Point mutations in a minibinder against tRNA-specific adenosine deaminase

The target was tRNA-specific adenosine deaminase from Alphaproteobacteria.

Target sequence: MTIALNLAQIAAESGEVPVGAVIINKSGQLIARAHNQVESPPDPVGHAEILALRAAAKIIGSPRLMQCDLIVTLEPCAMCAQAIAHARIRRLIFGAYNQNNGGVEHGARIFNQLSCHHQPEVIGGVEETAASCLLKAFFITRRQNNN

Starting binder sequence: DELDRLAERTLRVAERLADLLMNDEDPRGAYRELRRLARRLRRRLEERERAGDVAEEIRQFANFVLAVLAILIRAAESEIASQ

Folding the sequences together gives this model.
């Protein structure tokens, strides 16, 4: 989780929503890392999860990541939750809950949908205070600067 | 580990300050406490680093906490100055 938190902080320094993600194999080796990149360059799907999944698939040479865990600082949205299922991720570990825009424990709850054909093991709330505090700090500063 | 516990304690105060700022509540008490803890955390990290006596993961977490604190302290100072 600490590597993912540091990546989230890098996103914040670049003016991106502070989300960081890493993918590890079953041996605990780091396969891929990414942070949110939606604003610069413009990419409406440039979420940390999507970027990490794409990087890991390229490195492993397979679109199926059945022996990998995805560790992300914020509960994935519905788009990313479905992408995680498509990639056949073994475990999803996330930090802060995302009550308004999440798609795993909130919102659409993608892994519970009949149309979702793969369900990772899900572990939420890991380093929740650290992940949440970084997000809050980012939005407080953004609010102050815009006003 | 004492440094890890100090970093965790400091982070809890930082979260309280963040919540006060988000809710437009008085931040001054949490701000003062956070400044004290931030100085202590920075000093203890520097002492432990100079002695070569800190695990890498604890060092990274403490530095993460210090970076988040700096943002929140600056935000609180801006809010207090506007009062």
């Amino acid at each position: 989780m600490t590597i993912a938190l540091n990546l989230a902080q890098i996103a914040a320094e670049s003016g991106e929503v502070p989300v960081g993600a890493v993918i590890i194999n079953k041996s605990g080796q780091l396969i891929a890392r990414a942070h949110n990149q939606v604003e610069s360059p413009p990419d409406p799907v440039g979420h940390a999860e999507i970027l990490a999944l794409r990087a890991a698939a390229k490195i492993i040479g397979s679109p199926r990541l059945m022996q990998c865990d995805l560790i992300v600082t914020l509960e994935p949205c519905a788009m990313c939750a479905q992408a995680i299922a498509h990639a056949r991720i073994r475990r999803l570990i996330f930090g802060a809950y995302n009550q308004n825009n999440g798609g795993v424990e909130h919102g659409a709850r993608i892994f519970n949908q009949l149309s979702c054909h793969h369900q990772p093991e899900v572990i939420g709330g890991v380093e929740e205070t650290a992940a949440s505090c970084l997000l809050k700090a980012f939005f407080i500063t953004r609010r102050q600067n815009n006003n | 580990d004492e440094l890890d516990r100090l970093a965790e304690r400091t982070l809890r105060v930082a979260e309280r300050l963040a919540d006060l700022l988000m809710n437009d509540e008085d931040p001054r008490g949490a701000y003062r406490e956070l400044r004290r803890l931030a100085r202590r955390l920075r000093r203890r990290l520097e002492e432990r680093e100079r002695a070569g006596d800190v695990a890498e993961e604890i060092r990274q977490f403490a530095n993460f906490v210090l970076a988040v604190l700096a943002i929140l302290i600056r935000a609180a100072e801006s809010e207090i100055a506007s009062q």

All structures and mutation effects described here were predicted by computation, and none was measured in an experiment.

The first step introduced Leu21Met in helix 1 of the binder, where leucine lay against target Ile140 and formed a backbone hydrogen bond with target Arg143. Predicted affinity was essentially unchanged, and the starting design remained the current lead. Methionine kept both interactions, and binder Glu15 picked up a contact with target Cys133. Either hydrophobic side chain appeared able to cover Ile140.

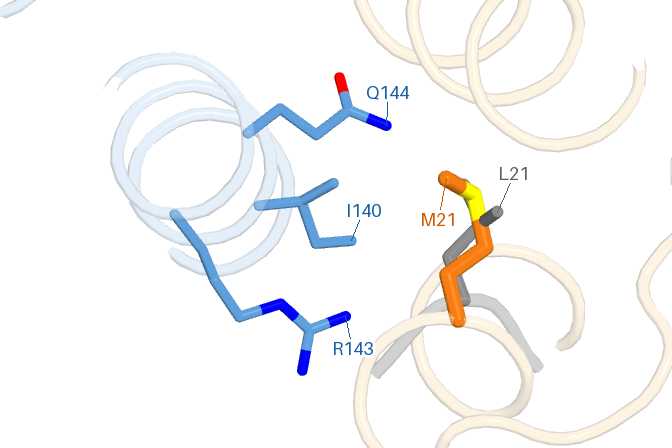
Leu21Met, with the old side chain in gray, the new one in orange and target Ile140, Arg143 and Gln144 in blue. Each close-up shows one of several predicted models, with close polar atoms joined by dashes; the discussion ignores those that don't recur across predictions.

Leu72Met replaced a helix 3 leucine that rested on target Ala137. The variant ranked lower and was set aside. Methionine still met Ala137, while binder Glu15 gained a hydrogen bond to target Ser132 and a contact with target Cys133. These contacts did not explain the decline, although holding a more flexible side chain in place may have carried a cost.

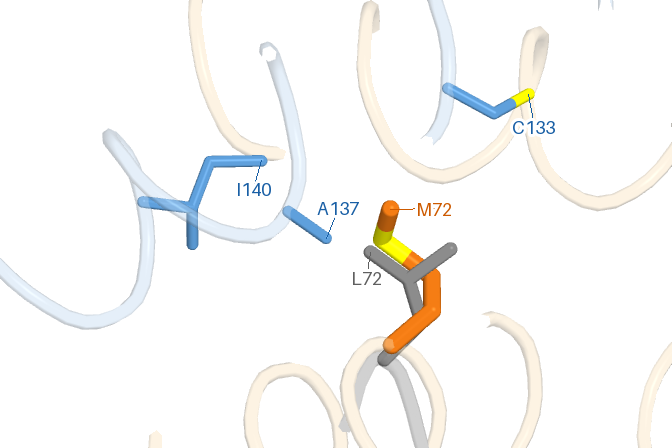
Leu72Met beside target Cys133, Ala137 and Ile140.

In helix 1, Glu15Asp shortened an acidic residue that touched target Thr129 and formed a salt bridge with target Lys136. Predicted affinity increased, and this variant became the current lead. Aspartate made the same contacts as glutamate, so no new interaction accounted for the gain. With one fewer rotatable bond, it may have given up less freedom in pairing with the lysine.

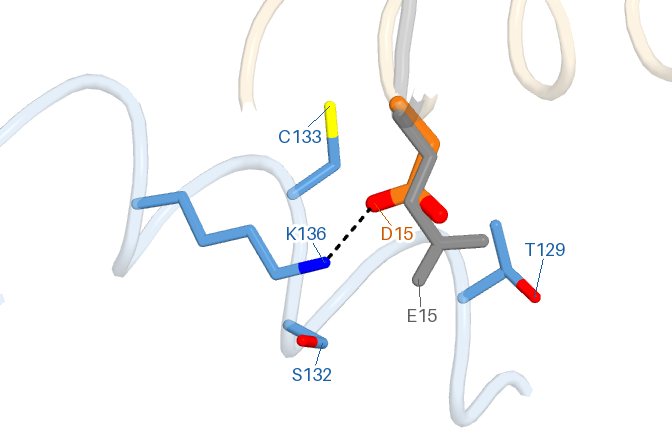
Glu15Asp with target Thr129, Ser132, Cys133 and Lys136.

Phe64Met removed a helix 3 aromatic ring that sat among target Leu5, Ala130 and Leu134. The design ranked far worse than the current lead, and phenylalanine was retained. Methionine kept the contact with Leu5 but lost Ala130 and Leu134. The broad ring probably bridged the target's N-terminal and C-terminal helices in a way that a slender side chain could not.

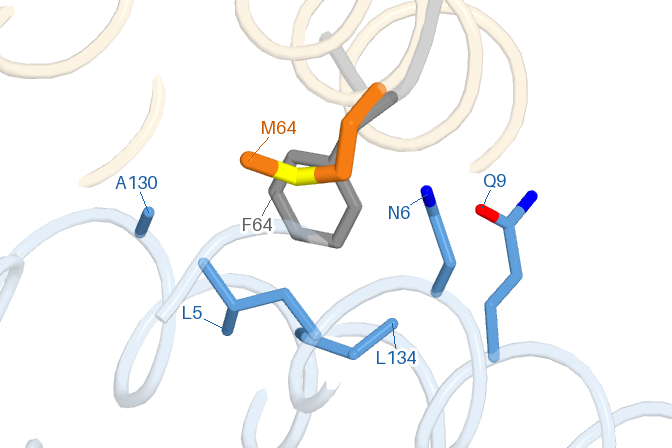
Phe64Met among target Leu5, Asn6, Gln9, Ala130 and Leu134.

The next step, Asp24Val, altered a binder loop residue that formed a salt bridge with target Arg143. The predicted effect was strongly negative, and the mutation was dropped. Valine only grazed Arg143, and binder Leu21 lost its contact with target Ile140. A new hydrogen bond between binder Glu79 and target Gln144 did not compensate. The charge pair may have anchored the loop and the adjoining end of helix 1.

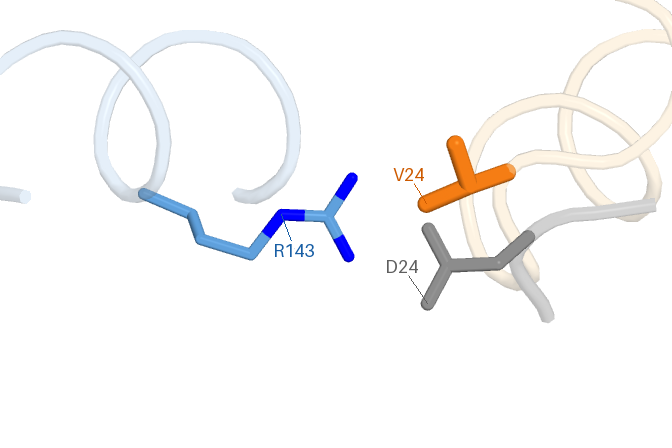
Asp24Val next to target Arg143.

Ala18Ile enlarged a helix 1 residue whose methyl group lay against target Lys136. Predicted affinity decreased sharply, so alanine stayed. Isoleucine reached target Cys133 and Ile140 as well as Lys136, and binder Gln60 met target Thr2. However, binder Asp19 lost its salt bridge with Lys136, binder Met22 lost its packing against that lysine, and binder Asp15 parted from target Thr129. The branched side chain probably crowded a close-fitting spot and displaced its neighbors.

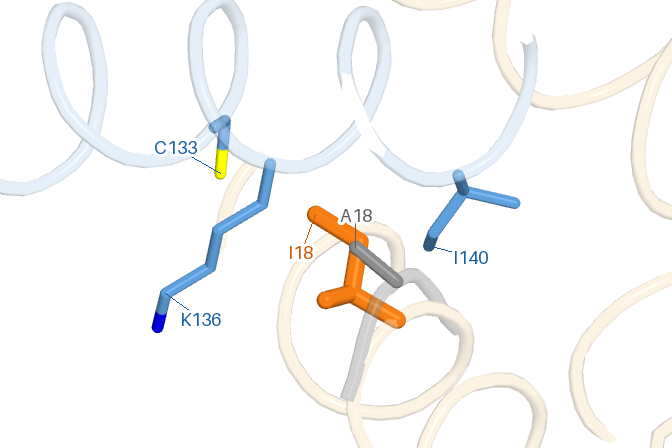
Ala18Ile with target Cys133, Lys136 and Ile140.

Asp15Arg reversed the charge of the helix 1 aspartate that contacted target Thr129 and paired with target Lys136. This design ranked worse, and the current lead kept its aspartate. Arginine formed a salt bridge with target Glu128, hydrogen-bonded to Thr129 and lay against Thr129 and target Cys133, but the pairing with Lys136 was gone. A short acid facing that lysine seemed to be worth more than the arginine's wider reach.

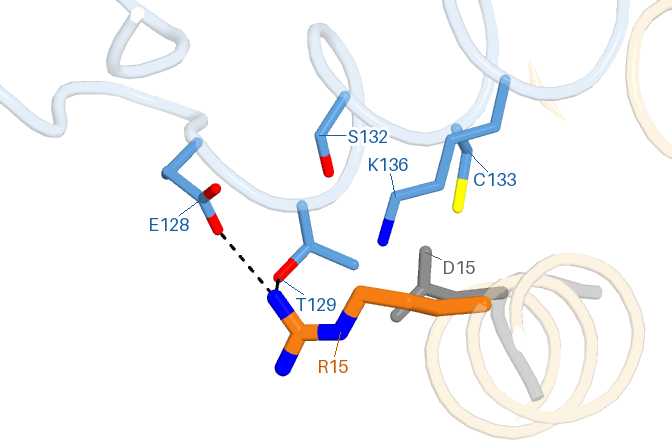
Asp15Arg near target Glu128, Thr129, Ser132, Cys133 and Lys136.

In helix 3, Ile71Met exchanged a residue that contacted target Ala137. The variant ranked higher and became the current lead, now carrying both Asp15 and Met71. Methionine preserved the Ala137 contact and extended to target Phe138. Its longer, unbranched chain likely reached hydrophobic surface that isoleucine could not, and methionine sulfur generally sits well against aromatic rings.

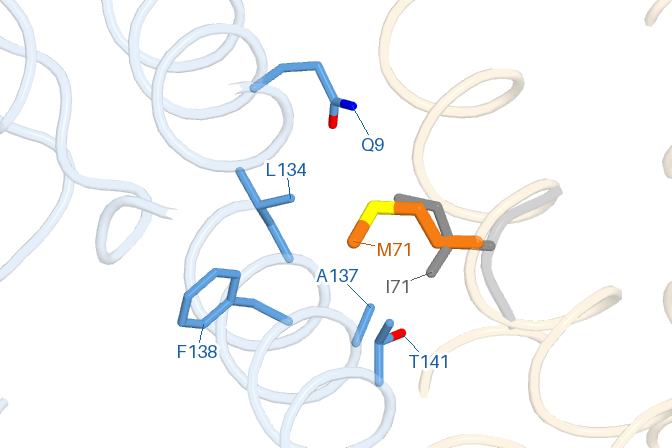
Ile71Met among target Gln9, Leu134, Ala137, Phe138 and Thr141.

Phe64Leu put a branched aliphatic group in place of the helix 3 ring that spanned target Leu5, Ala130 and Leu134. A large decrease in predicted affinity followed, and the mutation was not kept. Like methionine at this position, leucine held on to Leu5 alone. Together the two variants suggested that hydrophobicity was insufficient here without the size and flat shape of the ring.

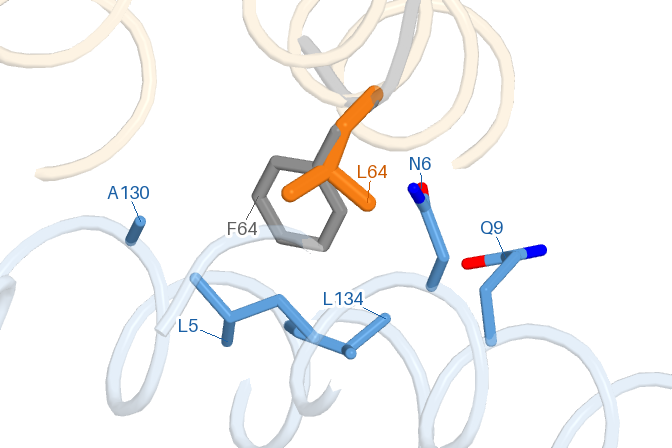
Phe64Leu with target Leu5, Asn6, Gln9, Ala130 and Leu134.

Ala75Gln lengthened a helix 3 residue that made a backbone hydrogen bond with target Gln144. The predicted effect was negative, leaving the current lead as it was. Glutamine leaned on target Ile140, and binder Glu79 gained a salt bridge with target Arg143, but the bond to Gln144 disappeared. A small residue may have been needed for this part of the backbone to approach Gln144.

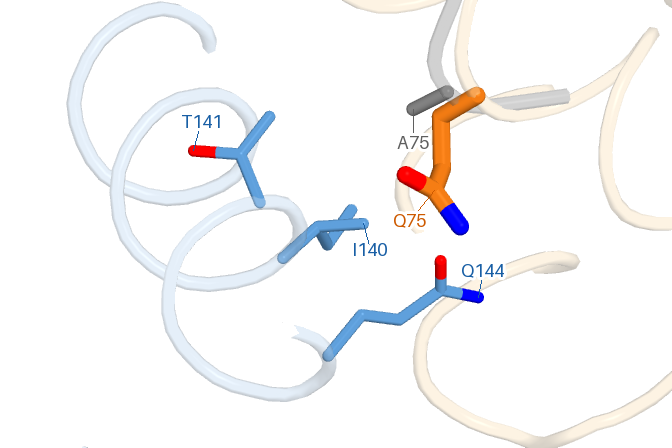
Ala75Gln beside target Ile140, Thr141 and Gln144.

Phe61Trp enlarged a helix 3 ring that made only glancing contact with target Thr2, Glu127 and Ala130. The resulting design ranked lower and was not carried forward. Tryptophan settled against Ala130, while binder Phe64 lost its own contact with that residue. The indole may have competed for surface that Phe64 used to better effect.

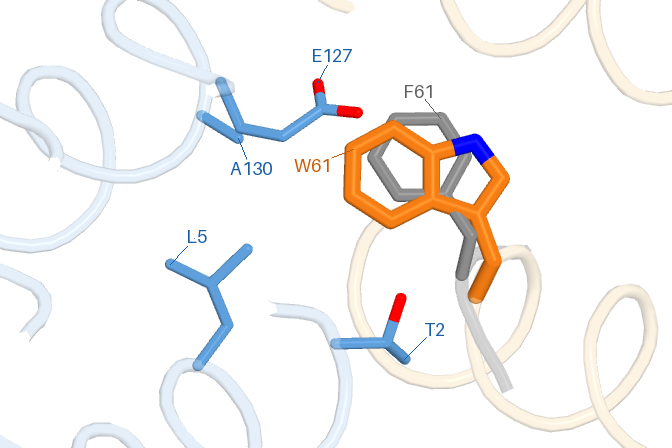
Phe61Trp near target Thr2, Leu5, Glu127 and Ala130.

Glu79Ala removed an acidic side chain near the end of helix 3 that just brushed target Gln144. The ranking was about the same, and the current lead kept glutamate. Alanine was similarly marginal to Gln144, which suggested that neither the charge nor the length of this side chain contributed much to the interface.

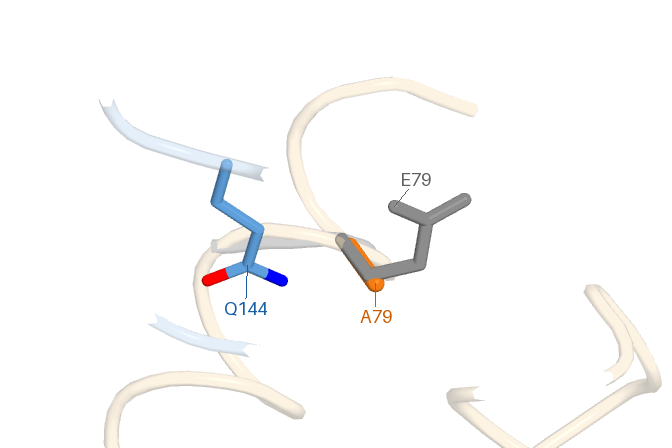
Glu79Ala next to target Gln144.

At the other end of helix 3, Glu57Asp shortened a residue that scarcely reached target Thr2. The predicted effect was neutral, and the mutation was not adopted. Aspartate also stayed at the fringe of Thr2. Unlike binder position 15, this site had no salt bridge with the target, which may be why the same exchange mattered so little.

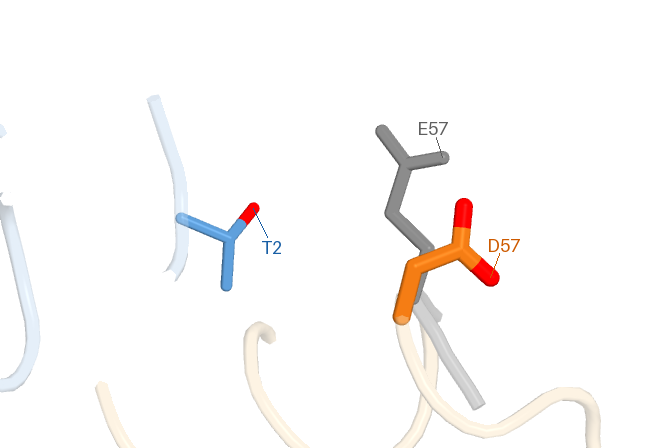
Glu57Asp beside target Thr2.

Asn63Lys placed a positive charge at a helix 3 position that had no persistent contact with the target. Predicted affinity held roughly level, so asparagine remained. Lysine found no lasting partner either, and the side chain probably faced solvent.

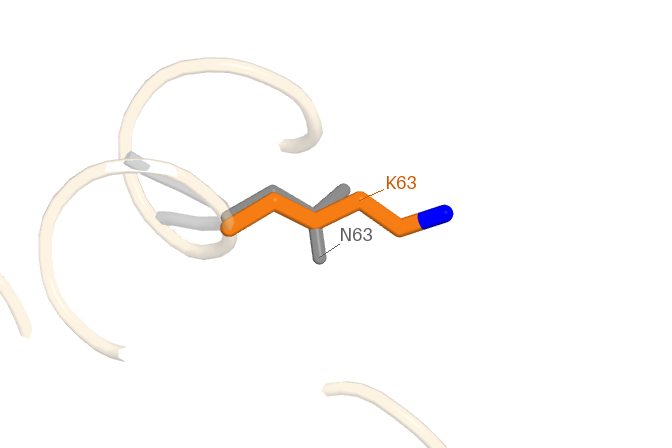
Asn63Lys, with no target residue near enough to be drawn.

Ala14Ile added bulk in helix 1, where alanine lay at the edge of contact with target Cys133. The variant ranked worse and was discarded. Both isoleucine and binder Asp15 now pressed against Cys133, but binder Met22 lost its backbone hydrogen bond with target Arg143. As at binder position 18, the larger residue may have shifted the helix, improving local packing at the expense of an interaction farther along.

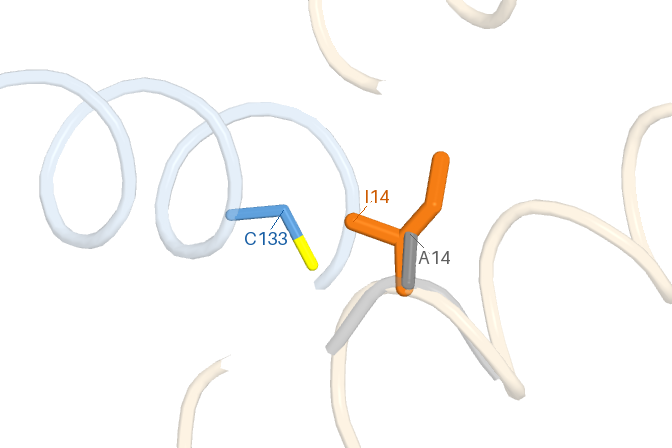
Ala14Ile with target Cys133.

Glu8Arg reversed the charge of an early helix 1 residue that had no stable partner on the target. The predicted effect was positive, and Arg8 joined Asp15 and Met71 in the current lead. Arginine formed a salt bridge with Glu127 in a target loop, and binder Asp15 gained a contact with target Cys133. The long basic side chain probably extended the interface, and it may also have relieved repulsion between the two glutamates.

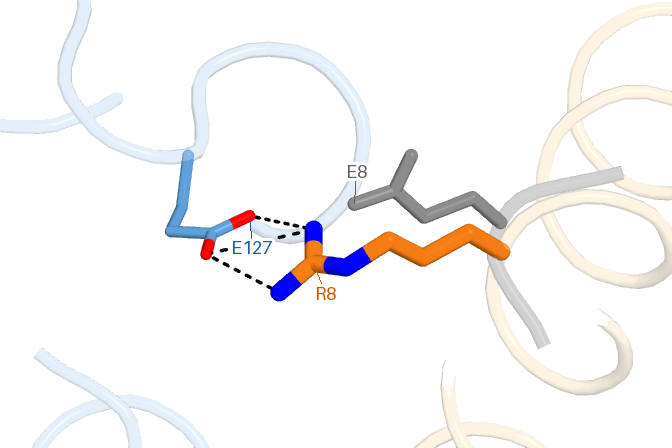
Glu8Arg near target Glu127.

Ser78Arg lengthened a helix 3 residue that only skimmed target Gln144. The design ranked about level with the current lead, which kept serine. Arginine lay along Gln144 and hydrogen-bonded to target Asn145, while binder Asp15 lost its contact with target Cys133. The gains and the loss may have cancelled, or contacts so near the target's C-terminus may have been worth little.

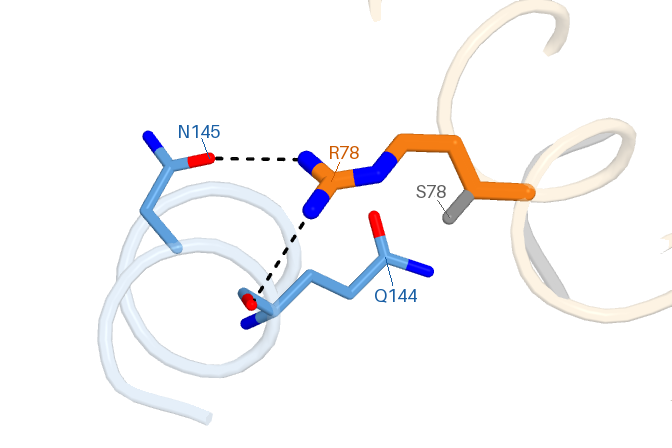
Ser78Arg beside target Gln144 and Asn145.

The best design overall combined Glu8Arg, Glu15Asp and Ile71Met. It ranked far better than the starting design, and its interface was predicted with confidence.

Final binder sequence: DELDRLARRTLRVADRLADLLMNDEDPRGAYRELRRLARRLRRRLEERERAGDVAEEIRQFANFVLAVLAMLIRAAESEIASQ

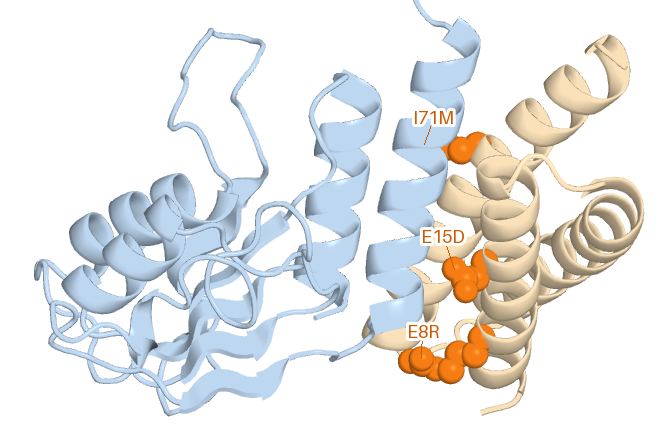
The whole final complex, with the target in pale blue, the binder in pale orange and the side chains that differ from the start as orange spheres.

Taken together, the predictions favored a binder that laid helices 1 and 3 along the target's C-terminal helix, with a hydrophobic center and matching charges around it. On helix 3, they favored the aromatic Phe64 across target Leu5, Ala130 and Leu134, the long Met71 reaching target Ala137 and Phe138, and leucine over methionine at position 72. Binder Leu21, or equally methionine there, joined binder Met22 in covering target Ile140. Binder Leu11 and Val68 both contacted target Cys133, and binder Ala67 met target Gln9, but these positions were not varied. The favored charges were a basic residue at binder position 8 for target Glu127, a short acid at 15 alongside the unvaried Asp19 for target Lys136, and an acid at 24 for target Arg143.

The predictions weighed most heavily against a smaller, nonaromatic residue at binder position 64, loss of the acid at 24 and added bulk at 18. They also disfavored larger residues in place of binder Ala14 and Ala75, tryptophan at 61 and arginine at 15, whereas the mutations tried at 57, 63, 78 and 79 made little difference. New contacts tended to raise predicted affinity only when the existing packing, salt bridges and backbone hydrogen bonds survived.